# Antibody variants against a peptidyl-prolyl cis-trans isomerase

The target, a peptidyl-prolyl cis-trans isomerase: MTAEVKIDDIVVGDGKAAARGALVTAHYRGWLEDGTEFDSSHKRGEPFRCVLSNNKVIQGWILGLHGMQVGGTRKLWVPAALAYGERQVGLIPPHSNLIFEIELLEVLTRD

The starting antibody Fv: VH: EVQLQQSGAELVKAGASVKLSCPASGLNSMIPESHWVKQRPEQGLEWIGRISTINGETKFDPKFQGKATITADTSSNTAYLQLSSLTSEDTAVYYCARGNGLAMHYWGQGTTLTVSS VL: DIQMTQSSSSFSVSLGDRVTITCKATEDIYFFLAWYQQKPGSAPRLLISGVPSLQTGVPSRFSGSGSGKDYTLSITSLQTEDVATYYCQQDYSDVVTFGGGTKLEIK

In silico complex, binder last:
């Protein structure tokens, strides 16, 4: 069974599109399905930067941000298999499906 | 606030092994990598290797392959560095750091390892 | 593996100076460069990740620039607390490497 990320474009951006291997800069909030917020870049007061590759971010972000353009906002539903699976990570229990709201601020490619 | 509280100083005999720990607290971001960095007295920074807390994959500088083992326990948010077959060249401060695949954003205070003959 | 070279191991500087520290990679590293400040007895502190983003809490007198293989860290109006050793670092390849460091010393 292939797990899928559910994507809802809240705002469609007009800038550079994210792809695997890119460095992205984003604001995000993350919740458990019960509504518990487990993380927020907004609460830390600075955007989050990551590389969209297998060992640098959860698979749900790689798949969920693919093709997303700078200036956009997406909501993602990420099944546990594309997040942390059976592992507990901080406030995230094992087998957790995750909900993200992601605002994409910048994309830099390796080319 | 993110804090990396490294284990205390170690005095170890040559030929032995040691395992250093780096529990993190306050880390609720998507930062996936734990790094280990060596610094000998009066010397520069040497990257040892990293582990991804996403999938457990490790990478090492070739100089440390066979010397270093890096592991992590995601439930306790702790990274570990094991060094084997210790020699005087292993006497150094060892830093743990957490990073995002571009930079190391959070650093522990360092653990001093002294290898005695 | 990609090697990082900082052309000067030390600079003698005066307060108020503009200081430019250079870092050269053996291959193109694009935006996968970081700068760190380290004071004696302390862990390194991240100043800049990518081009030209300052970390939160880093004074605006610090700036980063460059592309390809050639990168610079600039400090305008050097202050006492800027006396430290500065390292560049790449994470473009699977193996992370640091530059050899550049130490600032008061003249």
């Amino acid at each position: 069974m292939t797990a899928e990320v559910k994507i809802d474009d809240i705002v469609v951006g007009d800038g550079k599109a994210a792809a695997r291997g890119a460095l992205v800069t984003a604001h995000y909030r993350g919740w458990l399905e019960d509504g518990t917020e487990f993380d927020s870049s907004h609460k830390r007061g600075e955007p989050f930067r990551c590389v969209l590759s297998n060992n640098k971010v959860i698979q749900g972000w790689i798949l969920g941000l693919h093709g997303m353009q700078v200036g956009g906002t997406r909501k993602l539903w990420v099944p546990a298999a594309l997040a942390y699976g059976e592992r507990q990570v901080g406030l995230i229990p094992p087998h957790s499906n995750l909900i993200f709201e992601i605002e994409l601020l910048e994309v830099l490619t390796r080319d | 606030e993110v804090q990396l509280q490294q284990s205390g100083a170690e005095l170890v005999k040559a030929g032995a092994s040691v395992k250093l720990s780096c529990p993190a607290s306050g880390l609720n971001s998507m930062i996936p990598e734990s790094h280990w960095v060596k610094q000998r007295p009066e010397q520069g920074l040497e990257w040892i290797g990293r582990i991804s807390t996403i999938n457990g994959e490790t990478k090492f500088d070739p100089k440390f392959q066979g010397k270093a083992t890096i592991t992590a326990d995601t439930s306790s948010n702790t990274a570990y560095l094991q060094l084997s077959s210790l020699t005087s060249e292993d006497t150094a401060v060892y830093y743990c750091a957490r990073g995002n695949g571009l930079a190391m954003h959070y650093w522990g205070q360092g653990t001093t390892l002294t290898v005695s003959s | 593996d990609i090697q990082m070279t900082q052309s000067s191991s030390s600079f003698s500087v005066s307060l108020g100076d503009r200081v430019t520290i250079t870092c050269k990679a053996t291959e193109d590293i694009y935006f996968f460069l970081a700068w760190y400040q380290q004071k004696p007895g302390s862990a390194p502190r991240l100043l800049i990740s990518g081009v030209p983003s300052l970390q939160t809490g880093v004074p605006s007198r610090f700036s980063g620039s460059g592309s390809g293989k050639d990168y610079t860290l600039s400090i305008t109006s050097l202050q006492t607390e800027d006396v430290a050793t500065y390292y560049c670092q790449q994470d473009y390849s699977d193996v992370v490497t640091f530059g050899g460091g550049t130490k600032l010393e008061i003249k």

Numbering is sequential along each chain, and antibody residues are labelled heavy or light. The target site includes a hydrophobic patch (Tyr28, Phe48, Val57, Ile58, Trp61), polar loop residues (Asn55, Lys56, Arg87) and a mixed flank (Leu23, Arg49, Glu106, Leu108, Arg110).

All structures and effects described here are model predictions, untested by experiment. Each design is compared with the parent sequence, the best so far.

## 1. Heavy Thr53Asp and light Phe31Met

Heavy Thr53, in CDR-H2, grazes target Arg87, while light Phe31, in CDR-L1, has no steady partner. Predicted affinity falls, and the parent stays. The design cannot be placed reliably on the target, so contacts offer no explanation.

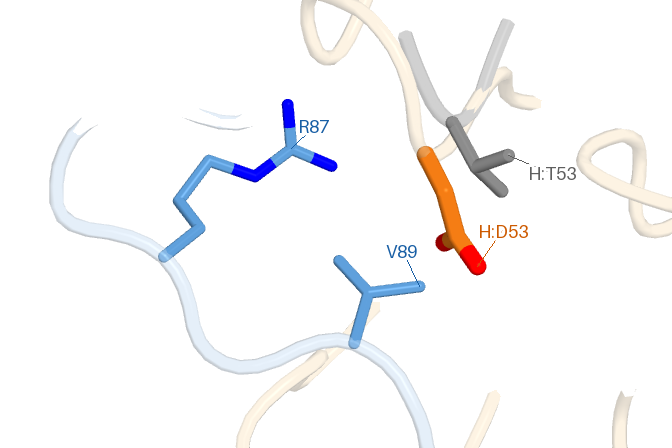
Heavy Thr53Asp near target Arg87 and Val89, with the old side chain gray, the new one orange and target residues blue. Each close-up shows one of several predicted models, with close polar atoms joined by dashes; the text goes by what most predictions agree on, which may be fewer bonds.

## 2. Heavy Ile54Ser and heavy Asn55Thr

In CDR-H2, heavy Ile54 lies against target Val57, Ile58 and Tyr84, its backbone hydrogen-bonding to target Arg87. Heavy Asn55 touches target Asn55. The result is a large predicted loss. No dependable pose emerges, but a small, polar serine probably covers the hydrophobic surface poorly.

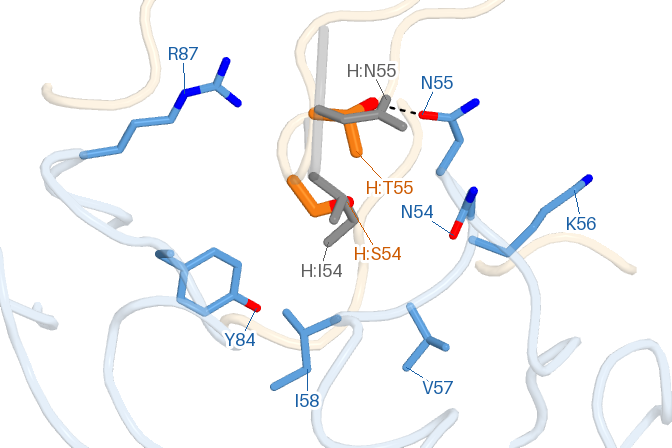
Heavy Ile54Ser and Asn55Thr beside target Asn55, Val57, Ile58 and Tyr84.

## 3. Heavy Met30Ala and light Tyr30Arg

Heavy Met30, in CDR-H1, nestles among target Tyr28, Phe48, Trp61 and Phe100. Light Tyr30, in CDR-L1, rests on target Arg110. This design is inferior by the score, and its placement is uncertain. Alanine may leave the aromatic pocket empty, the new arginine may repel target Arg110, or both.

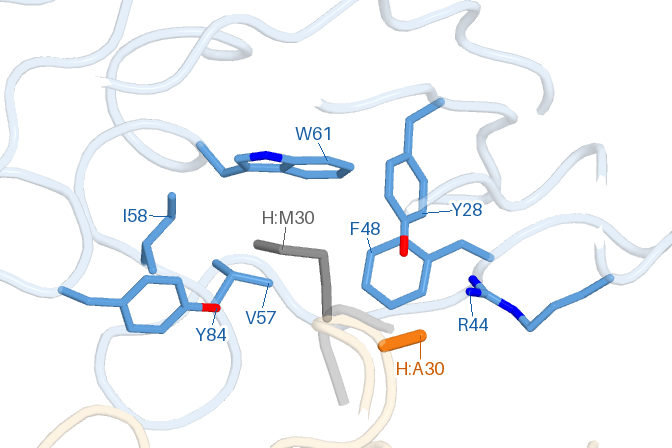
Heavy Met30Ala among target Tyr28, Phe48 and Trp61.

## 4. Heavy Ser29Asp and light Ser53Asn

The backbone of heavy Ser29, in CDR-H1, hydrogen-bonds to target Asp39, and light Ser53, in CDR-L2, brushes target Arg49. With both mutated, predicted affinity falls. The new contacts are unresolved, though repulsion between the added aspartate and target Asp39 is plausible.

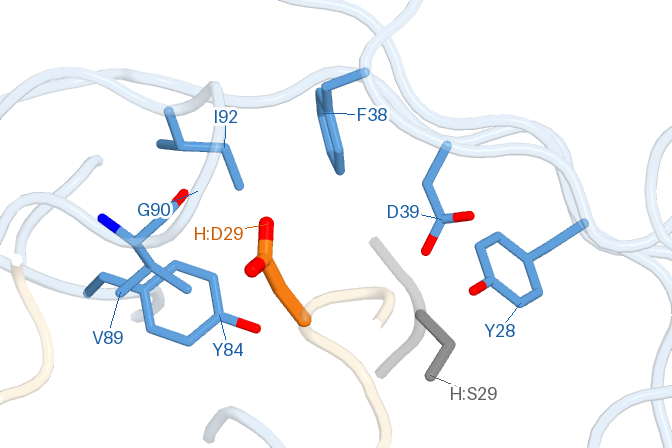
Heavy Ser29Asp, laid onto the parent's pose, near target Phe38, Asp39 and Tyr84.

## 5. Heavy Ile54Thr and heavy Asn55Tyr

These mutations again replace the isoleucine on target Val57, Ile58 and Tyr84 and the asparagine against target Asn55. Predicted affinity falls sharply, without a trustworthy pose. Threonine is branched like isoleucine but shorter and polar, which may weaken packing. The bulky tyrosine could also be responsible.

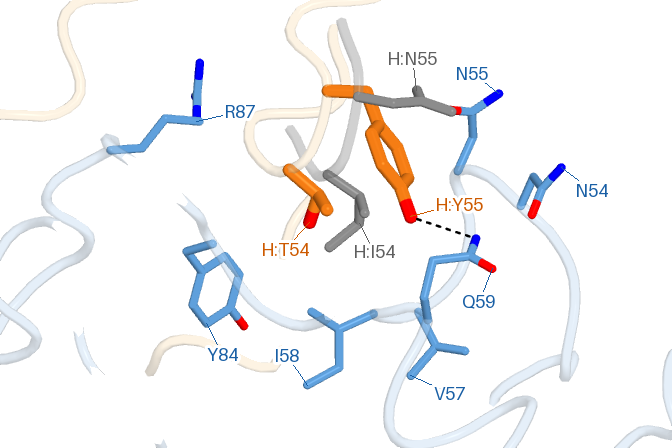
Heavy Ile54Thr and Asn55Tyr near target Asn55, Val57, Ile58 and Arg87.

## 6. Heavy Met30Leu

Here only the methionine in the target's aromatic pocket changes. Predicted affinity is essentially unchanged, and the parent is retained. Leucine touches the same target residues, Tyr28, Phe48, Trp61 and Phe100, suggesting that an aliphatic side chain of similar size is enough.

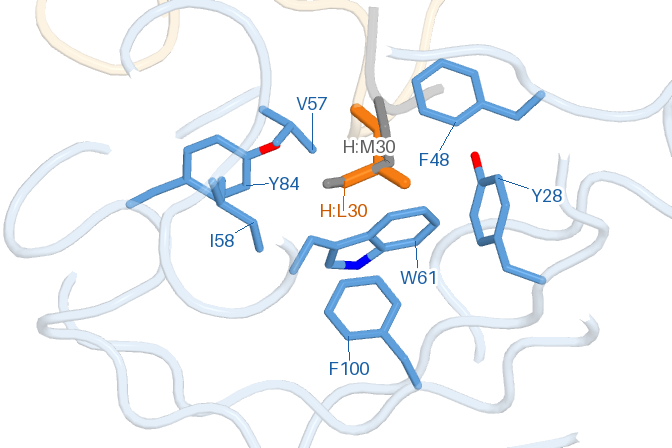
Heavy Met30Leu among target Tyr28, Phe48, Trp61 and Phe100.

## 7. Heavy Ile54Leu

The isoleucine contacting target Val57, Ile58 and Tyr84 becomes its isomer. The outcome is a predicted loss, with no reliable geometry to inspect. Since size and hydrophobicity hardly change, the position of the side-chain branch probably matters.

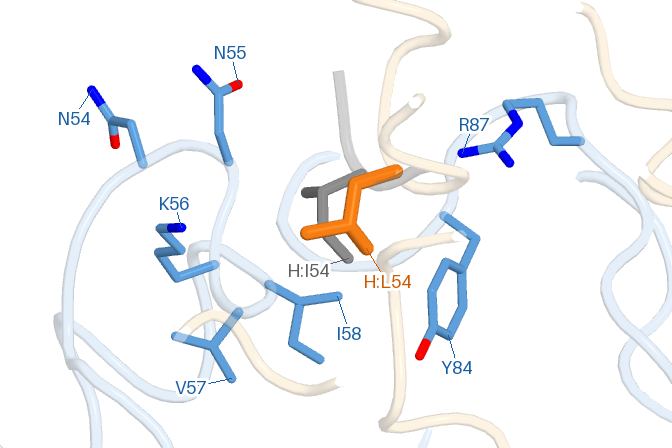
Heavy Ile54Leu beside target Val57, Ile58 and Tyr84.

## 8. Heavy Thr53Gly and light Phe31Leu

In the parent, heavy Thr53 only skims target Arg87, and light Phe31 makes no consistent contact. The design is far inferior by the score and has no well-defined pose. Those sparse contacts do not explain the drop, although glycine might loosen CDR-H2.

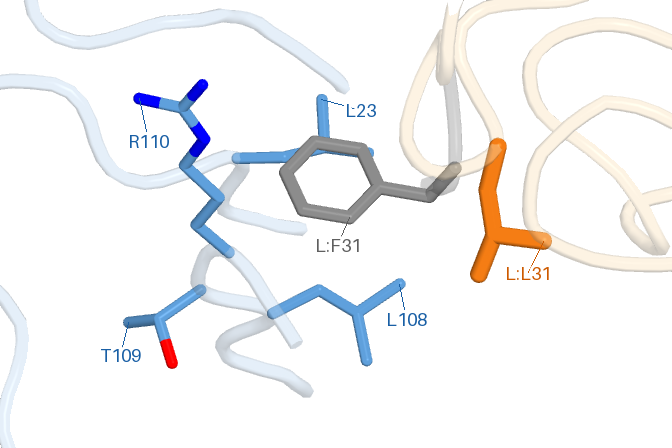
Light Phe31Leu near target Leu23, Leu108, Thr109 and Arg110.

## 9. Heavy Asn55Asp and light Tyr92Ser

Heavy Asn55 leans on target Asn55, and light Tyr92, in CDR-L3, on target Arg110. Predicted affinity rises sharply, and this design becomes the parent sequence.

Each new residue hydrogen-bonds to its predecessor's partner. Elsewhere, heavy Ser29 adds a hydrogen bond to target Asp39 and heavy Ile54 reaches target Asn55, while heavy Asn28 and Asn100 lose packing against target Asp39 and Arg49, respectively. Aspartate and serine can accept hydrogen bonds from amide and guanidinium groups, which may explain the gain, but neither mutation is tested alone.

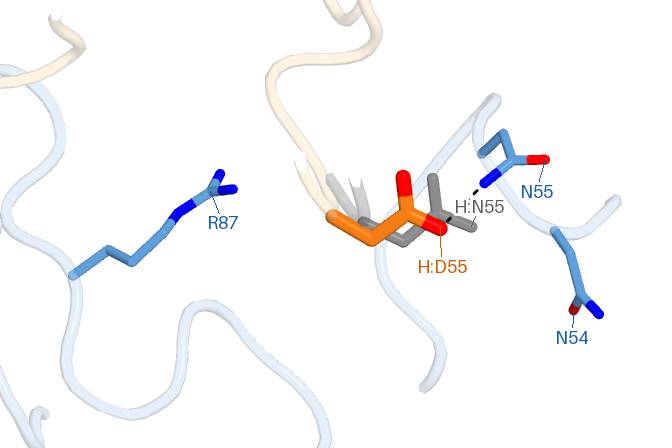
Heavy Asn55Asp near target Asn54, Asn55 and Arg87.

## 10. Heavy Met30Asn and light Tyr30Arg

Heavy Met30 fills the target's aromatic pocket, and light Tyr30 lies against target Arg110. Replacing both gives a large predicted loss and leaves the binding mode unclear. Burying a polar amide among aromatic rings is probably costly, and arginine again risks repulsion.

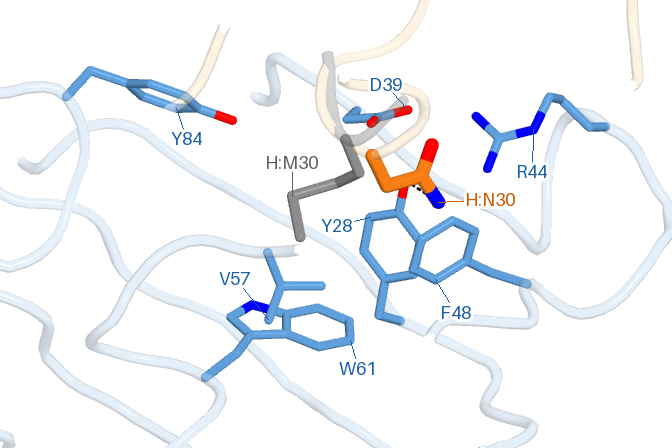
Heavy Met30Asn near target Tyr28, Phe48 and Trp61.

## 11. Heavy Met30Leu and heavy Ser52Asn

The pocket methionine changes along with heavy Ser52, a CDR-H2 residue that packs against target Asn55 and hydrogen-bonds to its backbone. Predicted affinity falls steeply.

Leucine keeps the pocket contacts and adds target Ile58. Asparagine keeps the hydrogen bond but loses the packing. Among other shifts, light Thr56 and Ser92 lose their bonds to target Glu46 and Arg110. Because leucine alone is neutral in design 6, albeit in an earlier parent, heavy Ser52Asn is the likelier cause.

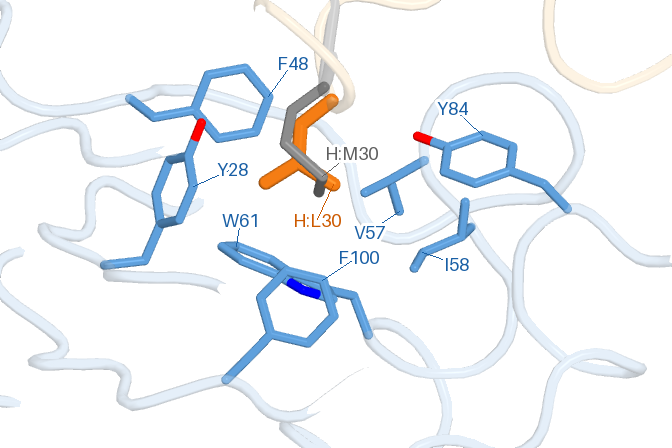
Heavy Met30Leu among target Tyr28, Phe48, Ile58, Trp61 and Phe100.

## 12. Heavy Ser52Leu

Now the serine bonded to the backbone of target Asn55 changes alone. The design is far inferior by the score.

Leucine touches target Asn55, but its side chain cannot hydrogen-bond. Heavy Asp55 and Gly101 also lose their bonds to target Asn55 and Lys56, although heavy Ile31 and Thr74 gain contacts. Together with design 11, this suggests that the position needs both small size and a hydrogen-bond donor.

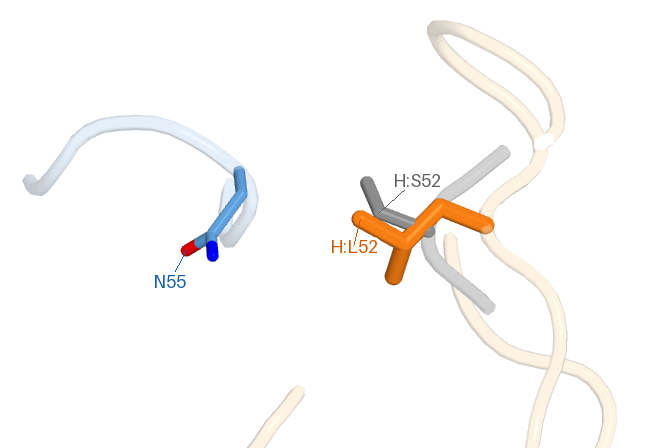
Heavy Ser52Leu beside target Asn55.

## 13. Heavy Met30Tyr and heavy Ile54Val

Heavy Met30 occupies the aromatic pocket, while heavy Ile54 now touches target Asn55, Val57 and Ile58. A large predicted loss follows.

Valine preserves the isoleucine's contacts. Tyrosine meets target Arg44 and Phe48 but misses target Tyr28, Trp61 and Phe100. Its rigid ring probably fits the pocket poorly, though a cost from valine cannot be excluded.

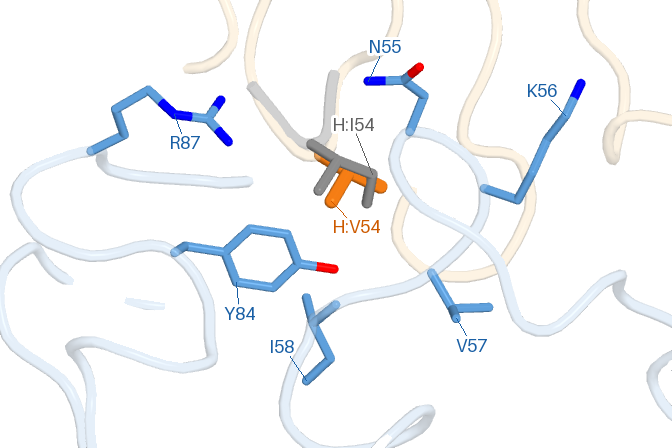
Heavy Ile54Val beside target Asn55, Val57, Ile58 and Arg87.

## 14. Light Ser53Tyr

In the current parent, light Ser53 hydrogen-bonds to target Arg49. Predicted affinity rises with tyrosine, and the mutation is carried forward.

The new side chain lies against target Leu23, Arg49, Glu106 and Leu108 and hydrogen-bonds to that glutamate. A broad ring with a polar tip seems to suit this mixed surface, outweighing a lost bond between light Ser92 and target Arg110.

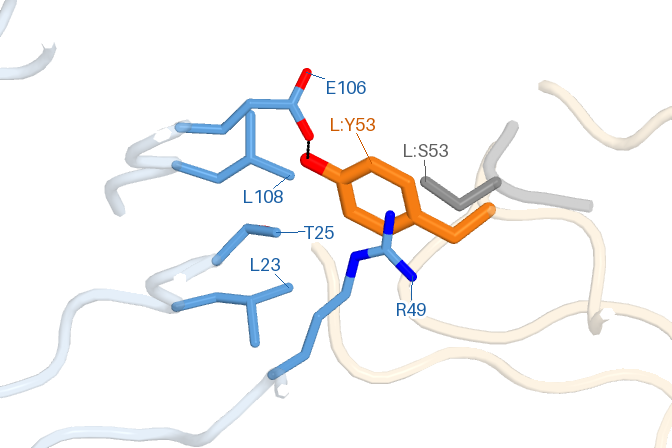
Light Ser53Tyr near target Leu23, Arg49, Glu106 and Leu108.

## 15. Light Phe31Ala and light Tyr53Gln

Light Phe31 by now contacts target Leu23, Leu108, Thr109 and Arg110, sharing the flank with light Tyr53. Predicted affinity falls sharply, so both rings stay.

Alanine makes no steady contact, and glutamine touches only target Arg49. Uncovering target Leu23 and Leu108 probably costs more than is recovered by a backbone hydrogen bond from light Ser49 to target Arg49.

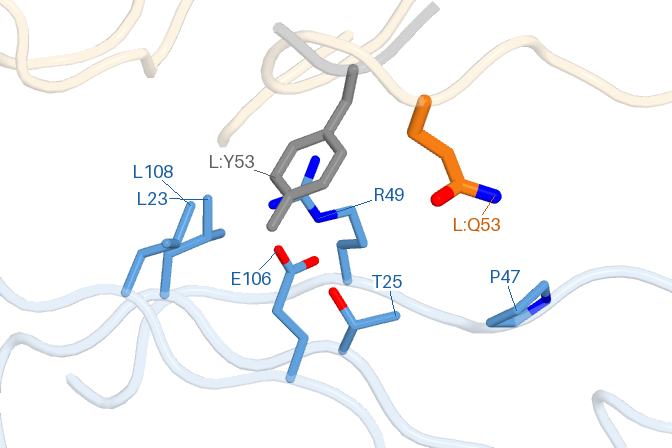
Light Tyr53Gln near target Leu23, Arg49, Glu106 and Leu108.

## 16. Heavy Gly56Leu and light Pro52Lys

Neither heavy Gly56, in CDR-H2, nor light Pro52, in CDR-L2, consistently touches the target. The design is superior by the score and becomes the parent sequence.

Leucine rests against target Arg87, and lysine just reaches target Glu106. Heavy Ser29 gains contact with target Phe38, while heavy Glu33 loses its salt bridge to target Lys56 and light Tyr53 leaves target Leu23. Packing along the arginine's aliphatic stem may help, as may weak attraction between lysine and glutamate, but the two effects cannot be separated.

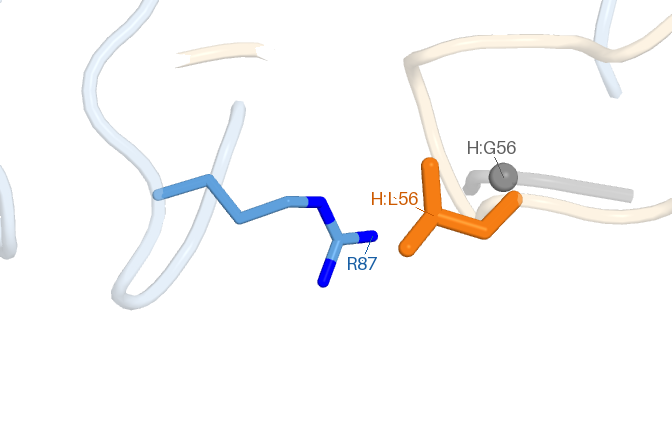
Heavy Gly56Leu beside target Arg87.

## What this target wants from a binder

Design 16 is the best overall, with a large predicted gain over the start. It carries heavy Asn55Asp and Gly56Leu, and light Pro52Lys, Ser53Tyr and Tyr92Ser.

Its sequence: VH: EVQLQQSGAELVKAGASVKLSCPASGLNSMIPESHWVKQRPEQGLEWIGRISTIDLETKFDPKFQGKATITADTSSNTAYLQLSSLTSEDTAVYYCARGNGLAMHYWGQGTTLTVSS VL: DIQMTQSSSSFSVSLGDRVTITCKATEDIYFFLAWYQQKPGSAPRLLISGVKYLQTGVPSRFSGSGSGKDYTLSITSLQTEDVATYYCQQDSSDVVTFGGGTKLEIK

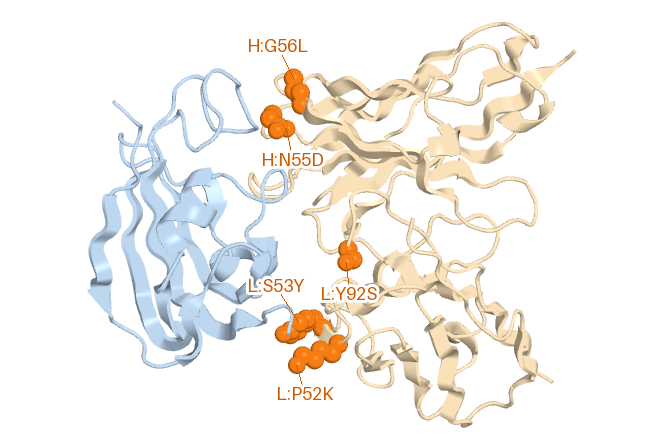
The final complex, with the target pale blue, the antibody pale orange and side chains that differ from the start as orange spheres.

The predictions favor two aliphatic anchors: methionine or leucine at heavy 30 in the aromatic pocket, and isoleucine at heavy 54 against target Val57 and Ile58. Around target Asn55, they favor compact hydrogen-bonding residues, heavy Ser52 and Asp55. On the flank, they favor aromatic rings, most clearly light Tyr53 against target Glu106 and Leu108, with light Tyr30 and Phe31 against target Arg110. Heavy Asp55 with light Ser92, and heavy Leu56 with light Lys52, are supported only as pairs.

Single mutations argue against leucine at heavy 52 or 54. With less certain attribution, the predictions also disfavor tiny, polar or aromatic residues at heavy 30, polar ones at heavy 54, replacing heavy Thr53, removing the flank's rings, and placing like charges beside target Asp39 or Arg110.